Antibody substitutions against a Caballeronia DUF4952 domain-containing protein

On this DUF4952 domain-containing protein from Caballeronia, the antibody Fv covers a stretch of beta strands and their adjoining loops, with exposed hydrophobic side chains, a pair of neighboring cysteines and a basic edge. Every structure and outcome here is computed, and none is measured.

Target sequence, possibly one domain of the protein: MCGDFLKAEGLQRADVKFVACKPGEFGGIDKLSAEYRVQGKDVTSVENWLVKLAHVRRLKRACCIWETSRGNFKGRDGSEYEVSMAAETTVSSRRDLPKVPFFHLTVTHYLRSP

Starting Fv: VH: QVQLVQSGAEVKKPGSSVKVSCKASGGSVRRNAFSWVRQAPGQGLEWMGWIILIYGATNYAQKFQGRVIITADESSNTAYMELNSLKSEDTAVYYCAKGPSEENLFGIIRFDSRLDIWGQGTMVTVSS VL: DIVLTQTPLSLPVSLGDQASISCRSSQSLEDEDGDIELHWYLQKPGQSPKLLIYKVSNRFSGVPDRFSGSGSGTDFTLKISRVEAEDLGVYFCSQSDEDLETTFGAGTKLELK

Co-folded model of the target and the binder:
């Protein structure tokens, strides 16, 4: 059910703080999206972890945002999760990413339609 | 269908300012990137800058930095370009144009560099 | 500063000819993921520019398949397999960086012989 998917999968990190989990829909497919926050000072460490965990491409600047690709990982029971991380910011240099207050990190589990 | 309708032609004296409007219909001035591009008679296209109102952000080409002000008003769904200290070489057709946008899973809007919708152009003539 | 150099500046053709227009950049336009923000526009006489090809090779909605784009690195080409009267006008290439700052080539005028 909707909740802290990282905690449920034994992947909890002190620098990835759970905020909420919300049901939703994308392209006619039901989903559960767990939202986390990552402080700017921790973003490089969390980014490195996401590369290893889910094979995301690293944070890339596209005017007014920094965003990873979407990556995927499997849970203990074979559940599939999608993960990405992003922030809205005018920060223009990777060196200055620690100045961003926080990044959003989302872990999404797609459900079958009823 | 999105359309961009610009204000009418203007004749200006050197040293004055011009403010050209670009009203969007069928789309949102807040959630799209709006660029201004000018074309002097018989010349090519020259990008002047953009505004992304939802992020409160503007970006100006270095050539126009300090002379151009790009703004937008959500209530009238209109973008504006003001060019100050006009010179005869500023005589040109001024176009507004927009790129498409896409919302990601966080509700964050990503903007695209292609300019898929253009206004009809506004002729600004600067002469004594 | 990225400079886009278009050749030729004027391209006289007969209807039905194949046409080829070059756009060369002063440096590679590939980002770290291999993506290229190079686009082509057509400006017909008395009209605003219109998007034709985006991201090197993708035809915009409603653009006929006689138009094709190709290229990588610094060299890009727009081809028209069989020129029709409605294709006459000035073709511009453009590039944009990650801040959406945009540069245009000087244009190539496609005109009848």
């Amino acid at each position: 059910m909707c909740g802290d998917f990282l905690k449920a999968e034994g992947l909890q990190r002190a620098d990835v703080k759970f905020v909420a989990c919300k049901p939703g829909e994308f392209g006619g497919i039901d989903k559960l999206s767990a939202e986390y926050r990552v402080q700017g000072k921790d973003v490089t460490s969390v980014e490195n972890w996401l590369v290893k965990l889910a094979h995301v491409r690293r944070l890339k600047r596209a005017c007014c945002i920094w965003e990873t690709s979407r990556g995927n990982f499997k849970g203990r029971d074979g559940s599939e999760y999608e993960v990405s991380m992003a922030a809205e910011t005018t920060v223009s240099s990777r060196r200055d990413l620690p100045k961003v207050p926080f990044f959003h990190l989302t872990v999404t589990h797609y459900l079958r339609s009823p | 269908q999105v359309q961009l309708v610009q204000s009418g032609a203007e004749v200006k004296k050197p040293g004055s300012s011009v403010k050209v409007s670009c009203k969007a219909s069928g789309g949102s001035v807040r959630r799209n990137a709006f660029s201004w591009v000018r074309q002097a008679p018989g010349q090519g296209l020259e990008w002047m800058g953009w505004i992304i109102l939802i992020y409160g952000a503007t970006n100006y080409a270095q050539k126009f930095q300090g002379r151009v002000i790009i703004t937008a008003d959500e209530s009238s769904n209109t973008a504006y370009m003001e060019l100050n200290s006009l010179k005869s070489e500023d005589t040109a057709v001024y176009y507004c144009a927009k790129g498409p946008s896409e919302e990601n899973l966080f509700g964050i809007i990503r903007f695209d560099s292609r300019l898929d919708i253009w206004g009809q152009g506004t002729m600004v003539t600067v002469s004594s | 500063d990225i400079v886009l150099t278009q050749t030729p500046l004027s391209l006289p053709v007969s209807l039905g000819d194949q046409a080829s227009i070059s756009c060369r950049s002063s440096q590679s336009l590939e980002d770290e993921d291999g993506d290229i923000e190079l686009h082509w526009y057509l400006q017909k006489p008395g009209q605003s520019p219109k998007l034709l090809i985006y991201k090197v090779s993708n035809r915009f909605s409603g653009v006929p398949d006689r138009f094709s784009g190709s290229g990588s690195g610094t060299d890009f080409t727009l081809k028209i397999s069989r020129v029709e009267a409605e294709d006459l006008g000035v073709y511009f290439c453009s590039q944009s960086d990650e801040d959406l700052e945009t540069t245009f080539g000087a244009g190539t005028k496609l005109e009848l012989k």

Heavy and light chain residues carry the prefixes H: and L:, and unprefixed residues, such as histidine H104, belong to the target. Numbering is sequential along each chain. At the start, CDR-H3 lies across the strands, CDR-H2 and CDR-L3 meet around C63, and CDR-L1 faces R57 and K60. Each mutant is built on and compared with the reference, the best design up to that point.

H:W50S, in CDR-H2, ranks better and becomes the reference. The tryptophan rests against C63, whereas the small serine makes no lasting contact. H:I52 moves onto C63 and L:L100 comes away from it. This exchange does not clearly explain the gain.

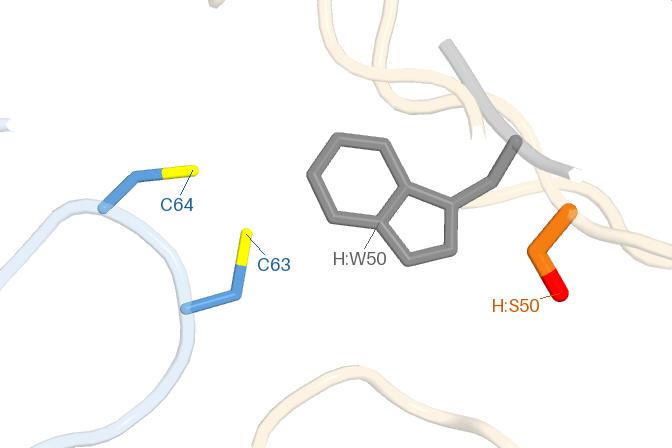
H:W50S beside C63 and C64, with the old side chain in gray, the new one in orange and target residues in blue. Only one of the repeated predictions is pictured each time, with dashes for its possible hydrogen bonds; the text goes by what most predictions agree on, which may be fewer bonds.

Combining H:Y55K in CDR-H2 with H:L105M and H:I108P in CDR-H3 gives a mutant that ranks far worse. In the reference, H:Y55 lies against C64 and E88, H:I108 covers I65, A86 and E88, and H:L105 only grazes K31 and S33. The mutant cannot be placed reliably on the target. Losing the ring or constraining the loop with proline could each be costly, but the effects cannot be separated.

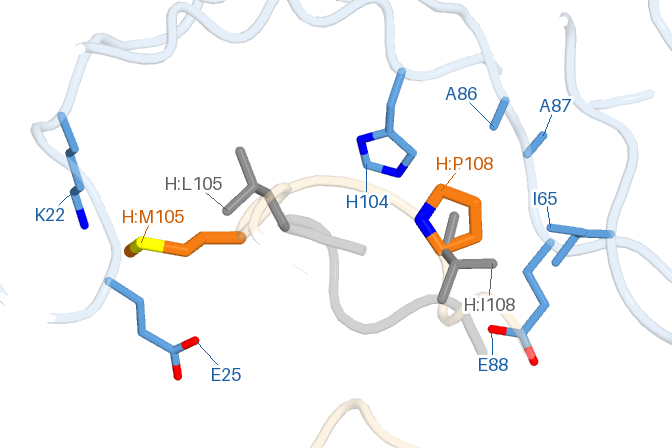
H:I108P and H:L105M, shown with K22, E25, I65, A86, A87, E88 and H104.

For H:I108F alone, the predicted effect is large and positive. Phenylalanine keeps the isoleucine's contacts with I65, A86 and E88 and extends to A87 and H104. Nearby, H:F106 gains contact with M85 and L105, and H:N104 with E67. The broad ring probably covers this largely nonpolar strand surface more fully and helps seat the loop. This mutant is the new reference.

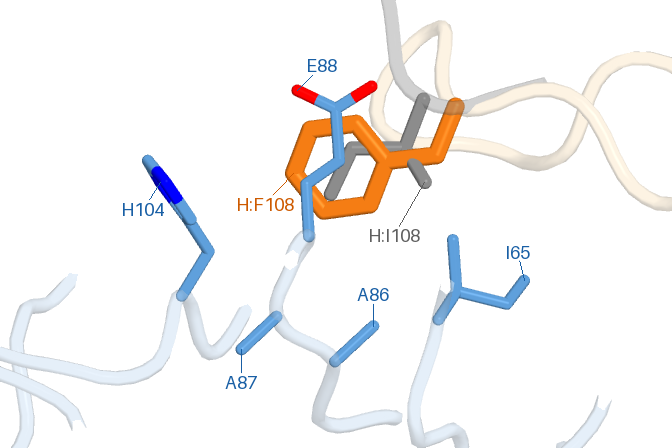
H:I108F with I65, A86, A87, E88 and H104.

H:L105Q in CDR-H3, together with L:E98P in CDR-L3, ranks better. Leucine only leans on R70, while glutamine keeps that contact and hydrogen bonds to R70 and S84, suggesting that an amide suits this polar spot. The proline preserves the glutamate's contact with R61 and its backbone hydrogen bond to C63, and H:F111 gains its own backbone bond to C63. Neither substitution can be credited alone, and both are carried forward.

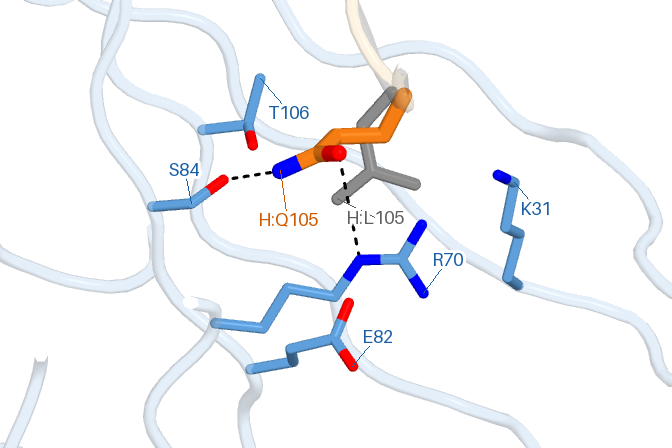
H:L105Q with K31, R70, E82, S84 and T106.

The predicted effect of H:S50W and H:A57L in CDR-H2 plus H:I109L in CDR-H3 is positive, and all three enter the reference. The restored tryptophan takes C63 back from H:I52. H:L57 reaches C64 and T90, where alanine only brushes C64, and position H:109 stays at the fringe of C63, C64 and I65. L:D33 loses packing against R57 and K60. Added nonpolar coverage by H:L57 is a plausible contributor, though it is not isolated. The earlier gain with serine evidently does not mean that tryptophan must be avoided at H:50.

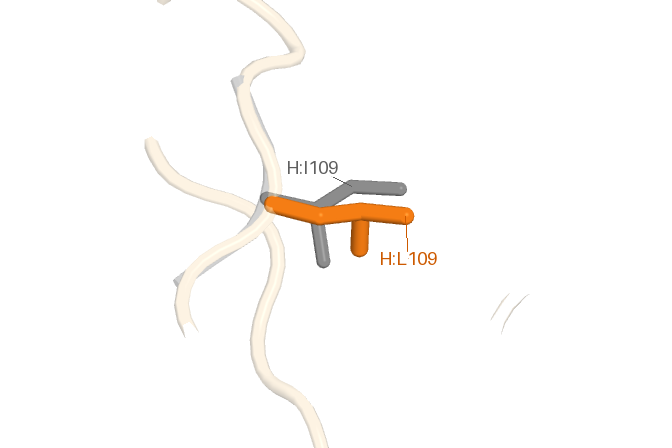
H:I109L, with no target residue close enough to be drawn.

With H:I52V in CDR-H2 and H:R114Y in CDR-H3, the rank is essentially unchanged, so the reference stays. Valine gives up the isoleucine's faint contact with C63 and C64, and neither residue at H:114 engages the target. New contacts from L:D33 to K60 and from L:L100 to C63 bring no net benefit.

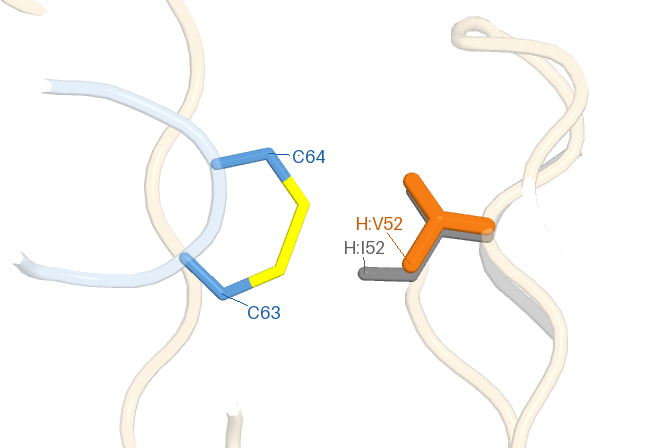
H:I52V beside C63 and C64.

H:L53P, in CDR-H2, has a neutral predicted effect and is not kept. Neither leucine nor proline holds a contact with the target, and the loop appears to tolerate the more constrained backbone.

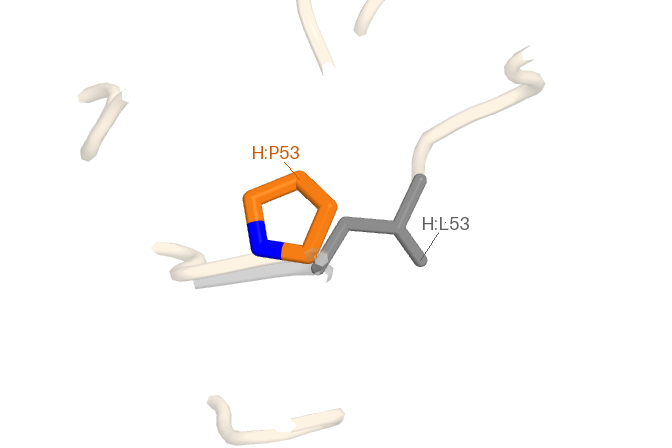
H:L53P, with no target residue within drawing range.

H:F111L, in CDR-H3, ranks worse. The phenylalanine's backbone hydrogen bond to C63 gives way to a marginal contact, and H:R110 loses its packing against A62. Leucine has the same backbone groups, so the ring probably matters indirectly, by holding the loop where that bond can form.

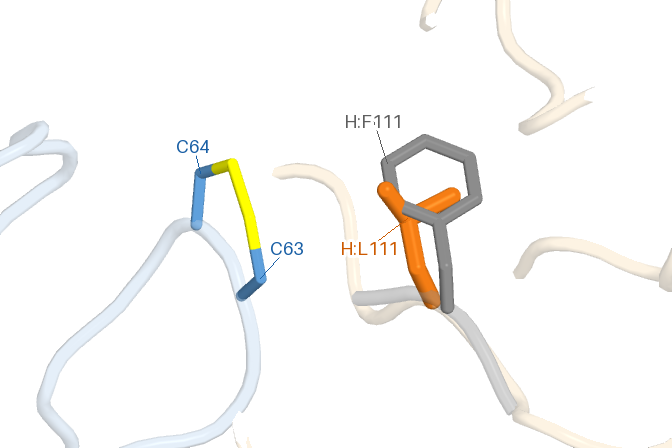
H:F111L beside C63 and C64.

Pairing H:L53P with H:R114Y leaves the rank about where it is. Both positions stay clear of the target before and after, which fits the lack of change. The reference stands.

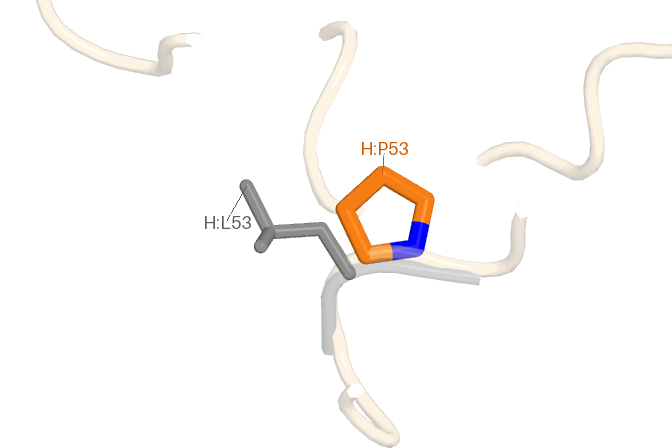
H:L53P in the double mutant, with no target residue near enough to show.

For H:F108Y, the predicted effect is negative. Tyrosine touches the same I65, A86, A87, E88 and H104 as phenylalanine, while H:Q105 loses packing against R70 and L:D33 gains it against K60. The added hydroxyl may be poorly accommodated on this patch or may nudge the loop, but the contacts do not settle the cause.

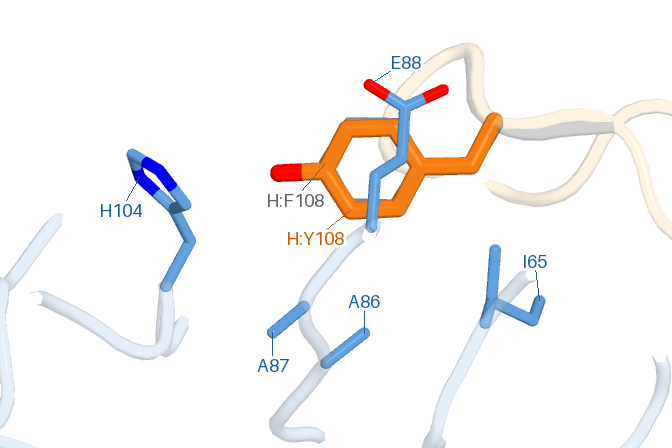
H:F108Y with I65, A86, A87, E88 and H104.

L:L100M, in CDR-L3, ranks level with the reference and is set aside. Both hydrophobic side chains only skim C63, so the more flexible methionine adds nothing evident.

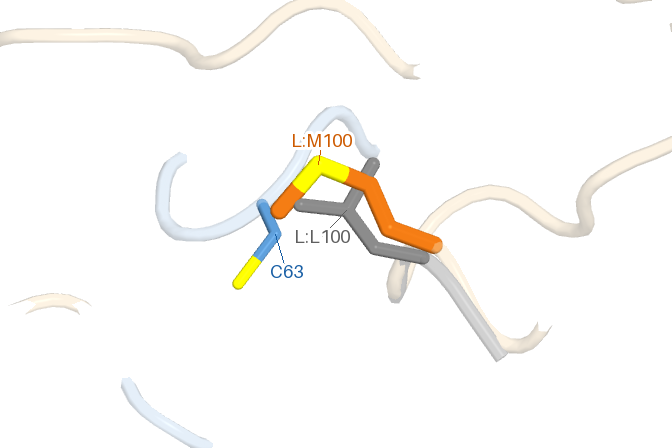
L:L100M beside C63.

H:F108N ranks far worse. The ring that spans I65, A86, A87, E88 and H104 becomes a short polar amide, and no dependable binding arrangement is predicted. Since this is the only substitution, it points to hydrophobic bulk at H:108 as a main support of the modelled interface.

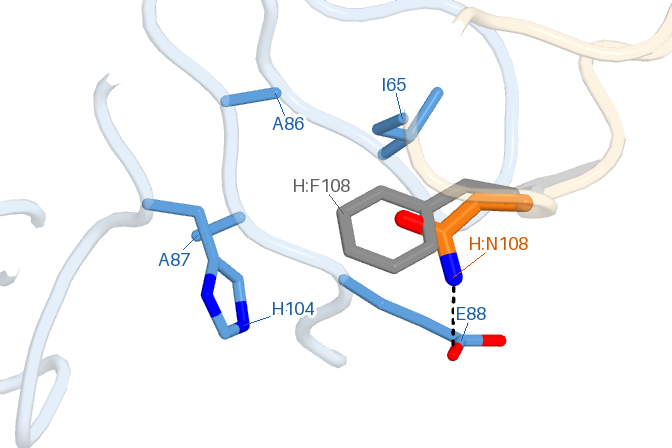
H:F108N with I65, A86, A87, E88 and H104.

H:I52Y in CDR-H2 and L:D31S in CDR-L1 together have a large negative predicted effect. Tyrosine presses onto C63 and C64, which isoleucine only brushes, and H:F111 gains packing against C63. However, H:W50 loses C63 and H:L57 loses C64 and T90, suggesting that the ring crowds out its neighbors. Serine also gives up the aspartate's salt bridge to K60. Either change, or both, could account for the drop.

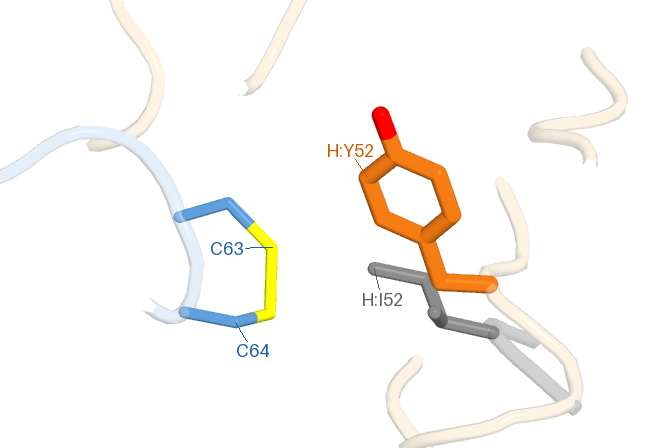
H:I52Y beside C63 and C64.

On its own, H:I52V makes no appreciable difference to the rank and is not adopted. The shorter side chain withdraws from C63 and C64 as L:L100 settles against C63. The isoleucine's light touch on the cysteines seems dispensable.

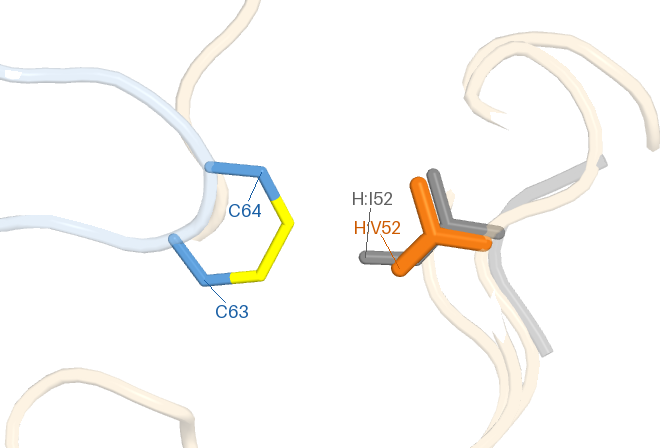
H:I52V as a single substitution, with C63 and C64.

The predicted effect of H:R114Y alone is neutral, and the arginine stays. Neither side chain makes a persistent target contact, consistent with the two double mutants containing this substitution.

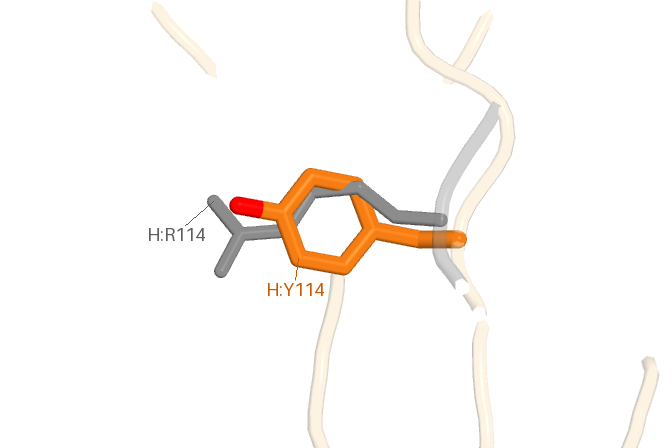
H:R114Y, with no target residue close enough to appear.

L:D33W, in CDR-L1, ranks about the same as the reference. Aspartate forms salt bridges with R57 and K60. Tryptophan instead lies against R57, K60, T68 and S69 and hydrogen bonds to the R58 backbone, while H:R110 loses packing against A62 and I65. The wider contact appears only to offset what is lost, and the aspartate is retained.

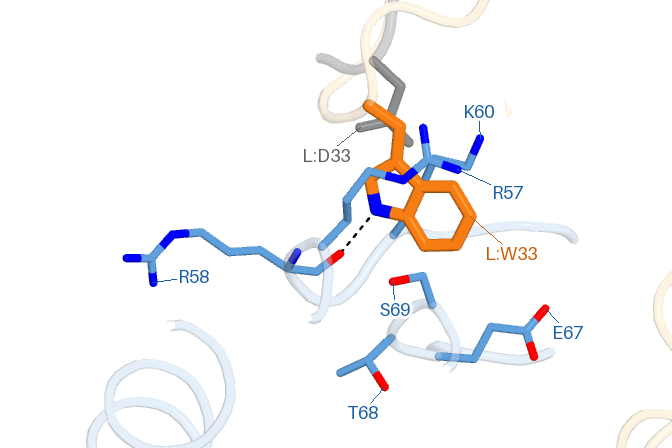
L:D33W with R57, R58, K60, E67, T68 and S69.

The CDR-H3 pair H:F106S and H:F108S ranks far worse. H:F106 spreads over S84, M85, A86, H104, L105 and T106, but serine reaches only H104. At H:108, the ring's broad footprint shrinks to E88, with a hydrogen bond. H:Q105 gains contact with T106 and hydrogen bonds to T108 and the S84 backbone, yet these polar contacts apparently cannot replace the two rings. The cost of H:F106S alone remains unknown.

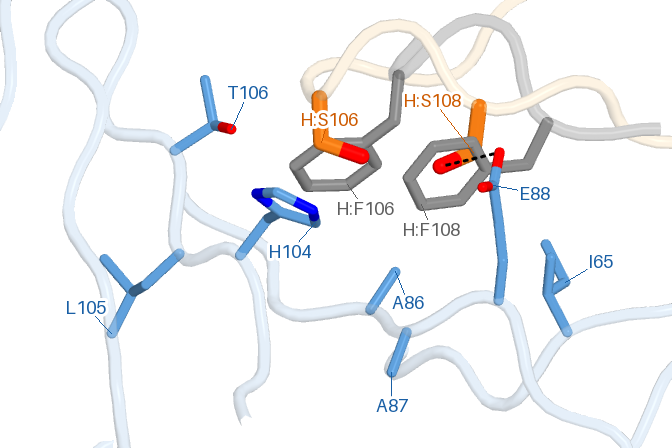
H:F106S and H:F108S with I65, A86, A87, E88, H104, L105 and T106.

The best design overall is the reference established by H:S50W, H:A57L and H:I109L. It differs from the start by H:A57L, H:L105Q, H:I108F, H:I109L and L:E98P, ranks far better, and has a confidently predicted interface.

Final Fv: VH: QVQLVQSGAEVKKPGSSVKVSCKASGGSVRRNAFSWVRQAPGQGLEWMGWIILIYGLTNYAQKFQGRVIITADESSNTAYMELNSLKSEDTAVYYCAKGPSEENQFGFLRFDSRLDIWGQGTMVTVSS VL: DIVLTQTPLSLPVSLGDQASISCRSSQSLEDEDGDIELHWYLQKPGQSPKLLIYKVSNRFSGVPDRFSGSGSGTDFTLKISRVEAEDLGVYFCSQSDPDLETTFGAGTKLELK

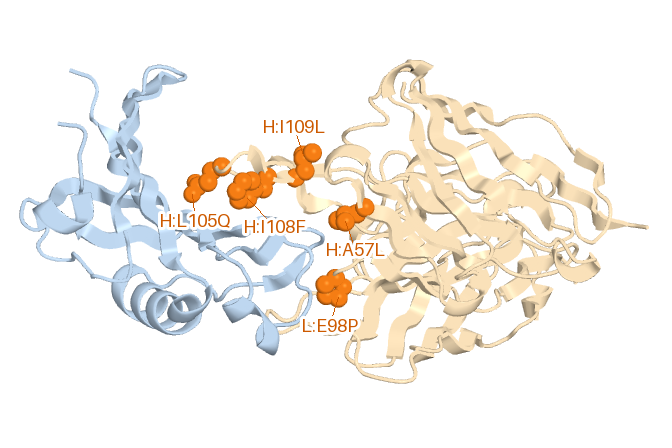
The whole final complex, with the target in pale blue, the binder in pale orange and side chains that differ from the start as orange spheres.

Against this target, the predictions favor aromatic coverage of the strand surface by CDR-H3. The clearest preference is phenylalanine at H:108, over I65, A86, A87, E88 and H104, with H:F106 covering the adjacent surface around M85 and L105. Phenylalanine also beats leucine at H:111, where the backbone joins that of L:P98 in hydrogen bonding to C63. Around the cysteines, the favored design uses the large side chains of H:W50, H:Y55 and H:L57, with a modest aliphatic residue at H:52.

At the edges, the favored design matches polarity and charge. H:Q105 hydrogen bonds to R70, S84 and T106, and H:N104 and H:R110 engage E67. Aspartates at L:31, L:33, L:35 and L:99 pair with the basic R57, K60 and R61, although L:33 also accepts tryptophan. The substitutions tried at H:53, H:114 and L:100 change little. The predictions argue against small polar residues or tyrosine at H:108 and, less certainly, against a bulky ring at H:52 or giving up the L:D31 salt bridge, which are only tested together.